The target is a ChsH2 C-terminal OB-fold domain-containing protein from Chloroflexota. Its site consists of an exposed strand edge, the loop that follows it and the neighboring, largely nonpolar face of the sheet.

Target sequence: MINEYKNGLTKNRIIGALCPKCETKFLLPRPICNVCNNNNLEHIELSGKGVVIGFTQVAVVPTKMSKIGFSAENPYWTCIVALEEGINIPAVLNVTGIDSFKQPFIGMKVSAVFGRENRIYFEPI

Starting minibinder, 64 residues: MAVFRIYDKDGEFLGQVIVPAKVSDELEEKVERIAREYLENNGSPEDVEEVFLEILMFIIQANQ

This is the structural model for those sequences.
């Protein structure tokens, strides 16, 4: 199931699951619905569009992020996005290319970009 | 909106977490304590992002 999700990312797709019995949606493909125990879930492609409902500023930058220019003096952002499908997804929030004085804000409209390190990034729409 | 500023045991600033709803001072203190303990136990810069996202998800879920 996690491999299906990761394979989707390489194709610029966010693969989740839908339980057709109770209509619950999940971020990751999974074998069993943990709401109703149905074991026949469908894969669905998620839109990658949503709104920021929380965010972080990371000032202690891991090696892979420092290699692309982030530091304590230029920290990076992460967020939780509430997707249109009603699923919350964590990701890096990229505000580069917006006014250098602009910060993320709650309610910011964003879309997924599939970039470096096999990760989802969100950018302002 | 609430802002949690997170520091390690030596007082170094690790970053901040911003959420849409006000949380109680008690919840904020508990979250900050848990975050500090988690980071001290792992001690790696590679863990800071993951810990911050876990805190953020916890707070968002607790306020829904």
């Amino acid at each position: 199931m996690i491999n299906e999700y990761k394979n989707g990312l390489t194709k610029n797709r966010i693969i989740g699951a839908l339980c057709p019995k109770c209509e619950t949606k999940f971020l990751l493909p999974r074998p069993i619905c943990n709401v109703c125990n149905n074991n026949n879930l469908e894969h669905i492609e998620l839109s990658g569009k949503g709104v920021v409902i929380g965010f972080t500023q990371v000032a202690v930058v891991p090696t892979k992020m420092s290699k692309i220019g982030f530091s304590a003096e230029n920290p990076y952002w992460t967020c939780i996005v509430a997707l249109e499908e009603g699923i919350n997804i964590p990701a890096v929030l990229n505000v580069t290319g917006i006014d250098s004085f602009k910060q993320p804000f709650i309610g910011m409209k964003v879309s997924a970009v599939f970039g470096r390190e096999n990760r989802i990034y969100f950018e302002p729409i | 909106m609430a802002v949690f500023r997170i520091y390690d045991k030596d007082g170094e600033f690790l970053g901040q977490v911003i959420v849409p709803a006000k949380v109680s001072d008690e919840l904020e203190e508990k979250v900050e304590r848990i975050a500090r303990e988690y980071l001290e136990n792992n001690g790696s810069p590679e863990d800071v992002e993951e810990v911050f996202l876990e805190i953020l998800m916890f707070i968002i879920q607790a306020n829904q």

Nothing here comes from an experiment: structures and outcomes alike are computed.

At the start, the binder's second strand pairs with the target's edge, with backbone hydrogen bonds from binder L14, Q16 and I18 to target A59/V60, Q57 and F55. The binder's second helix lies across the sheet. Each round mutates the best design so far and is compared with it.

Round 1 makes E46R/E49D, and predicted affinity is far lower. Beforehand, binder E46 rests on target P62 and hydrogen-bonds to the T63 backbone, while binder E49 lies against target Y76 and T78, hydrogen-bonds to the tyrosine and forms a salt bridge with target R119. The variant cannot be placed reliably. Reversing one charge and shortening the other's reach may both disrupt this polar patch, and the pair is dropped.

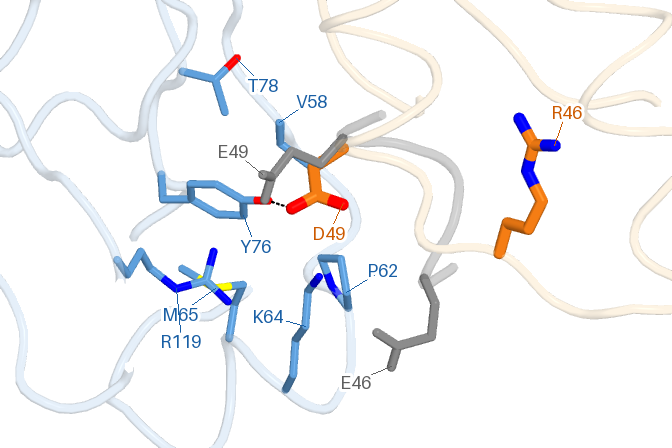
E46R/E49D near target P62, Y76, T78 and R119, with old side chains gray, new ones orange and target residues blue. These views use one predicted model apiece and draw its polar contacts as dashes; some don't hold up in repeat predictions, and the text doesn't count them.

In round 2, E49Y/L53F comes out far behind in the prediction. It removes the carboxylate at binder position 49 and replaces a leucine seated on target T78 and P90. No dependable binding mode emerges, so crowding by the two rings is only a possible explanation.

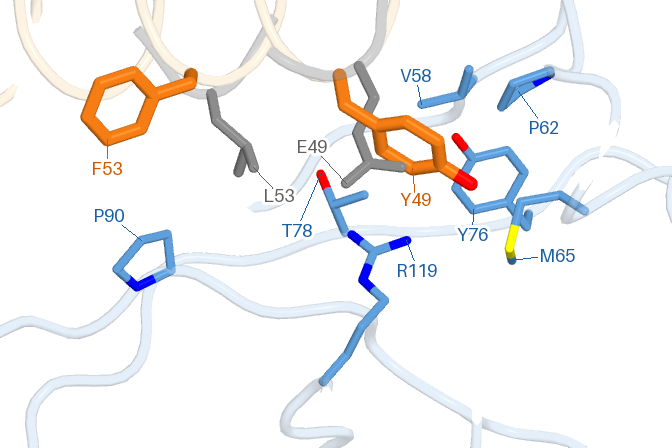
E49Y/L53F overlaid on the earlier design's pose, with target Y76, T78, P90 and R119.

Round 3, I18V/L53M, is computed to be favorable and is carried forward. Binder V18 keeps the isoleucine's backbone pairing and packing with target F55. Binder M53 stays on target P90 but trades T78 for I80, and binder E49 gains contact with target V58. Flexible methionine may suit this nonpolar patch, though its share of the gain is not isolated.

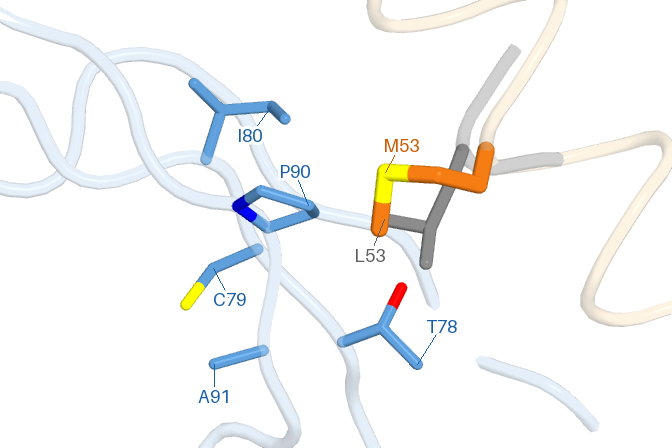
L53M among target T78, I80 and P90.

With M1P/L14M in round 4, predicted affinity is higher, and both mutations stay. Binder P1 only grazes target I106, on which the methionine rested. Binder M14 still covers target V60 and now pairs with its backbone as well as that of A59. Better strand pairing could explain the gain, which comes despite the loss of binder E49's salt bridge to target R119.

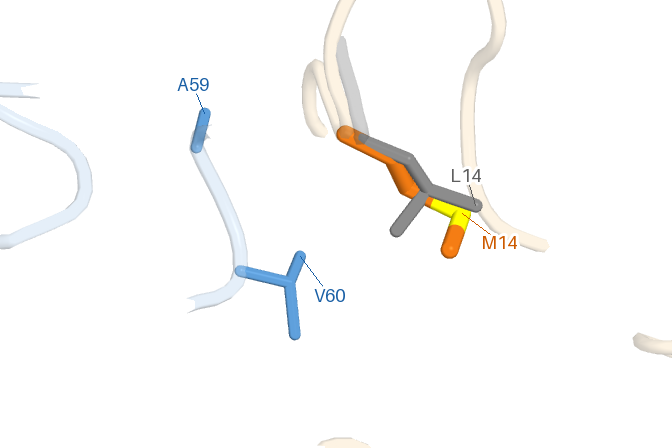
L14M beside target A59 and V60.

Round 5 introduces Q16F/V17A, computed to be strongly unfavorable. Binder F16 reaches target W77 and keeps its backbone pairing with target Q57, but cannot make glutamine's side-chain hydrogen bond to it. Binder A17 hardly reaches target T56, where valine was seated, and the helix loses contacts with target V58, V60 and P62. The new aromatic contact apparently cannot repay these losses.

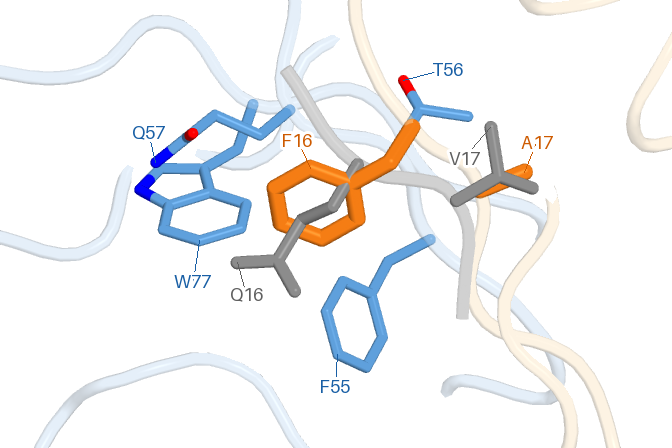
Q16F/V17A with target F55, T56, Q57 and W77.

P45A/Q64E, in round 6, comes out behind in the prediction. Binder A45 touches target V60 as proline did, and binder E64 turns a marginal contact with target N88 into a hydrogen bond. The contacts do not explain the decline; proline may help to start the helix.

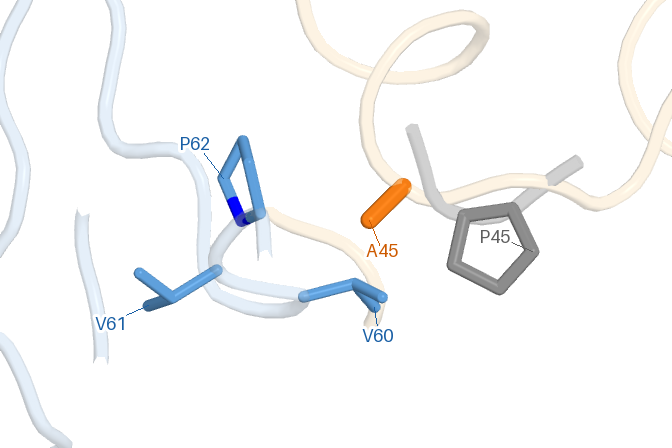
P45A near target V60, V61 and P62.

Round 7 makes Q16H alone, and predicted affinity is much lower. Binder Q16 engages target Q57 through both backbone and side chain, whereas the histidine variant has no reliable placement. Since phenylalanine here was also part of a large loss, glutamine's flexible reach and amide group probably provide something neither ring can.

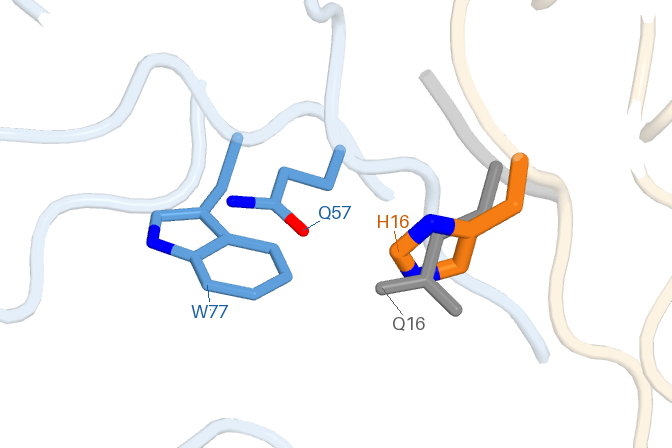
Q16H with target Q57 and W77.

In round 8, G15S/V48W is computed to be highly unfavorable. Binder G15 skims target Q57 and A59, and binder V48 sits against target V60. The variant's position on the target is uncertain. Both mutations add bulk where strand and helix meet the target, and there may be no room for it.

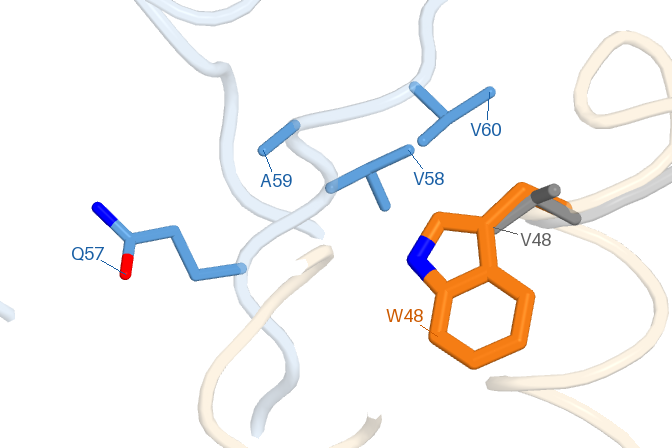
V48W overlaid on the earlier design's pose, with target Q57, V58, A59 and V60.

F52L in round 9 comes out ahead in the prediction and joins the best design so far. Leucine keeps the ring's contacts with target T56 and V58 but not Q57. Binder V17 and P45 also let go of target T56 and V60, respectively. Lost contacts do not explain a gain, but a smaller side chain may let the helix settle with less strain.

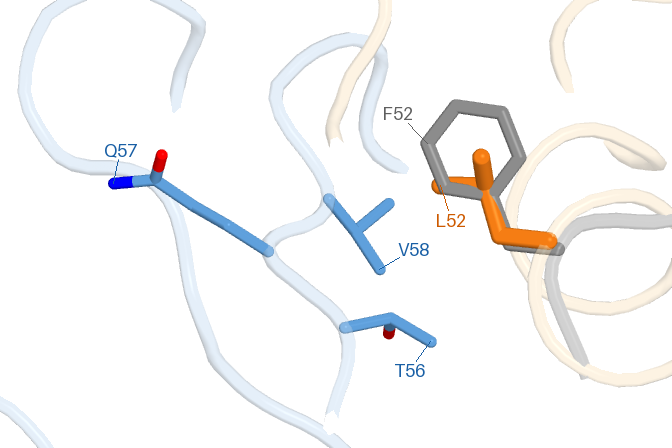
F52L against target T56, Q57 and V58.

Round 10 brings G15H/V18I, and predicted affinity is far lower. Binder H15 reaches target V60, and binder I18 adds target I106 to its F55 contact. Meanwhile binder V48 shifts from target V60 to V58, which binder E49 and L52 no longer touch. Histidine may be displacing the helix, consistent with tight space in round 8, but neither round changes the glycine alone.

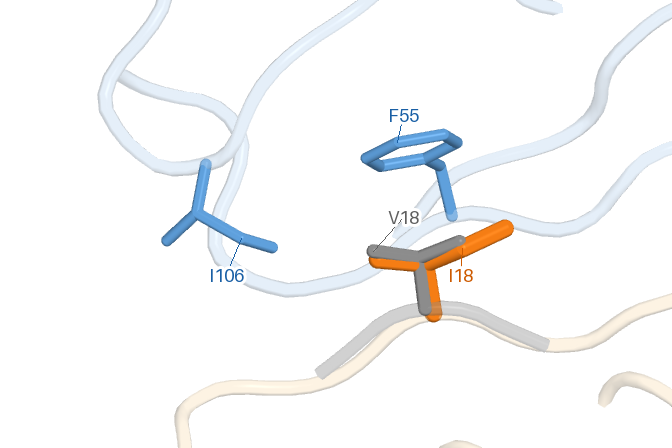
V18I with target F55 and I106.

S44D in round 11 leaves predicted affinity about the same and is not kept. Neither serine nor aspartate at this binder loop position makes lasting contact with the target.

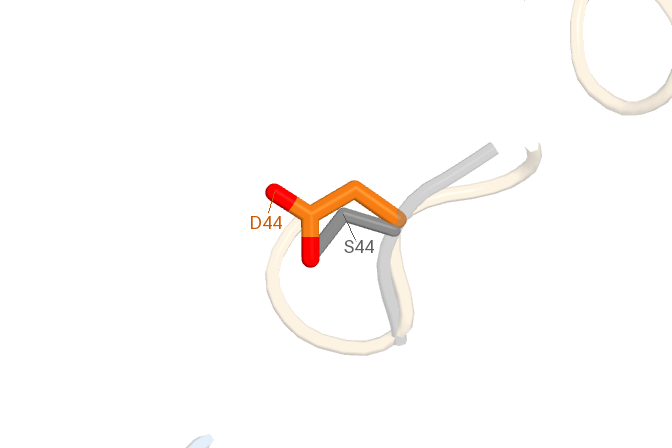
S44D, with no target residue close enough to draw.

Round 12, I60M, is computed to be unfavorable. Binder I60 spans target I53 and I80, while methionine holds only I53. Binder P20, L56 and M57 also lose their contacts with target I106, C79 and I80, respectively. The branched isoleucine seems to keep this end of the helix seated.

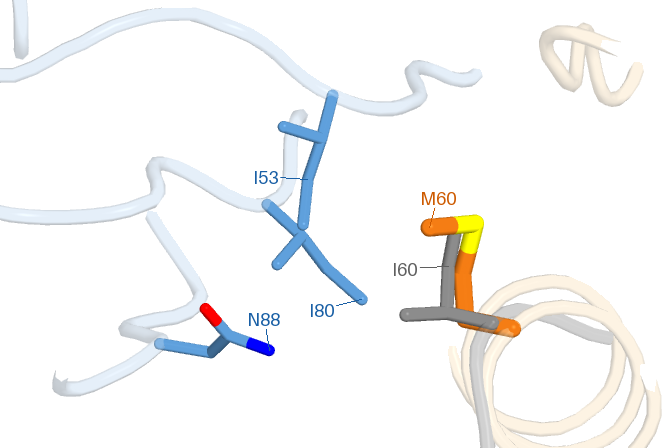
I60M near target I53, I80 and N88.

In round 13, K30R/F58L comes out level in the prediction and is left behind. Neither binder position engages the target steadily, before or after. Binder E49 regains its salt bridge to target R119, without evident benefit.

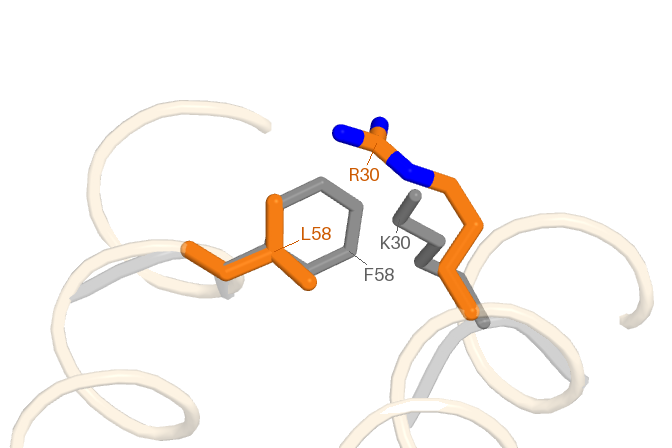
K30R/F58L, with no target residue within drawing range.

Round 14's D25P/N42G is computed to be roughly neutral, so the best design so far stands. These positions, in the binder's first helix and a loop, have no persistent target partner in either version.

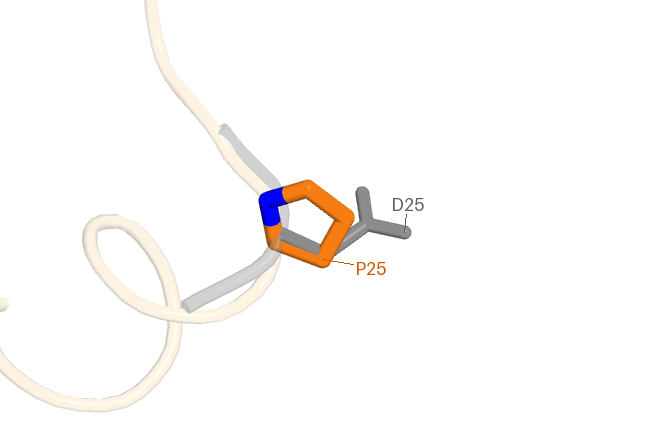
D25P, with no target residue near enough to show.

With V18M/M53I in round 15, predicted affinity is lower. Binder M18 keeps valine's contacts with target F55. Binder I53 retains target I80 and P90 and picks up C79, which binder L56 loses. A stiff, branched residue at binder position 53 may disturb its helix neighbor, although the strand mutation could equally be responsible.

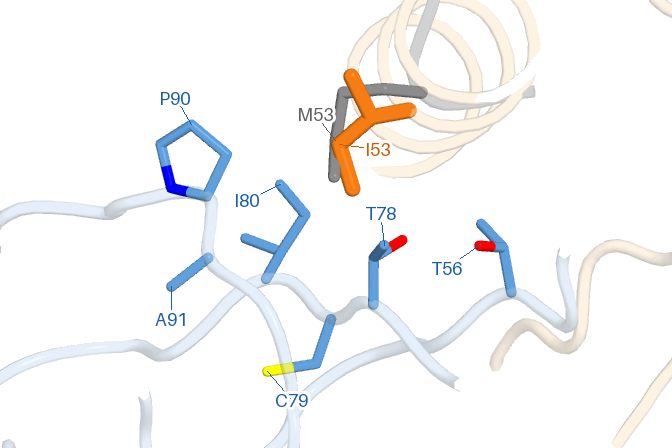
M53I among target T78, C79, I80 and P90.

Round 16 makes A21G, which hardly changes predicted affinity and is not adopted. This binder loop residue has no stable target contact either way. The salt bridge from binder E49 to target R119 returns, again with no apparent gain.

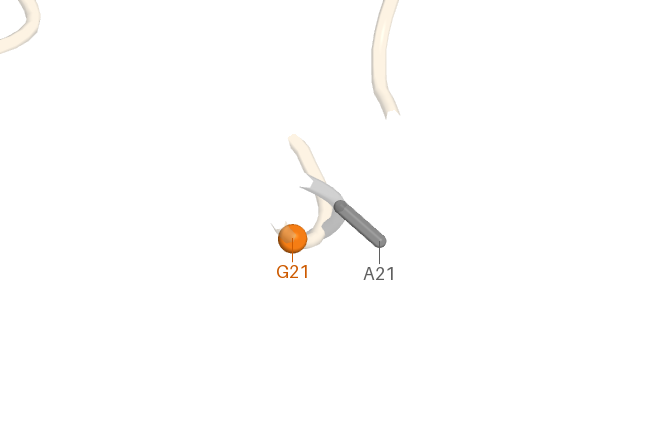
A21G, with no target residue close enough to appear.

M57L in round 17 comes out about even in the prediction, and methionine stays. Both side chains rest on target I80, suggesting that either medium-sized nonpolar residue serves here.

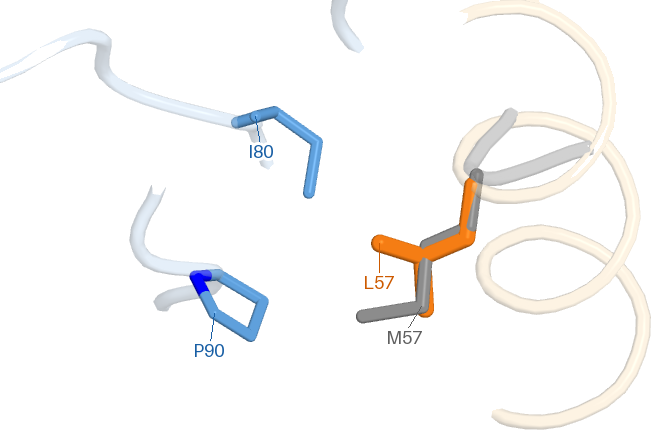
M57L beside target I80 and P90.

Round 18, E12R/V19A, is computed to make little difference and is not carried forward. Binder position 12 has no regular target contact with either charge, and position 19 only brushes target I106 as valine or alanine. Binder L56 loses target C79 here too, so that loss alone is unlikely to explain round 15.

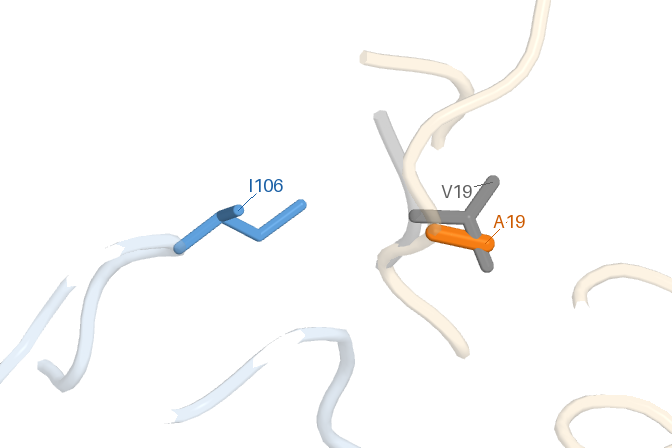
V19A near target I106.

The overall best is the design from round 9, carrying M1P/L14M/I18V/F52L/L53M. Its predicted affinity is far higher than the starting design's, and its interface is modelled with confidence.

Final sequence: PAVFRIYDKDGEFMGQVVVPAKVSDELEEKVERIAREYLENNGSPEDVEEVLMEILMFIIQANQ

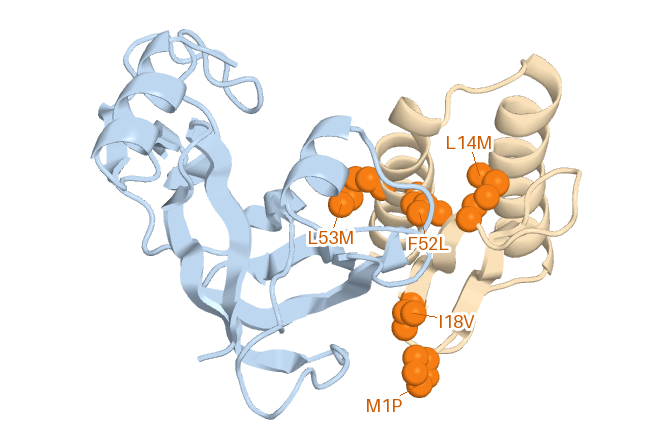
The final complex, with the target pale blue, the binder pale orange and side chains changed from the start as orange spheres.

Against this target, the predictions favor a paired strand backed by a closely fitting helix. On the binder's strand, M14, Q16 and V18 pair with the target backbone between F55 and V60, and glutamine adds a side-chain hydrogen bond to target Q57. On the helix, binder E46 and E49 supply long acidic side chains that hydrogen-bond to target T63 and Y76; the salt bridge to target R119 appears dispensable.

The remaining helix contacts favor moderately sized nonpolar side chains: binder V48 on target V60, binder L52 on target T56 and V58, and binder M53, L56, M57 and I60 around target I80. Single mutations in the binder give the firmest preferences: glutamine over histidine at 16, leucine over phenylalanine at 52 and isoleucine over methionine at 60, with methionine or leucine acceptable at 57. Paired mutations suggest, less directly, that a binder should avoid enlarging G15, replacing the two glutamates or putting aromatic rings at 48, 49 and 53. The mutations tried away from the interface bring no predicted gain.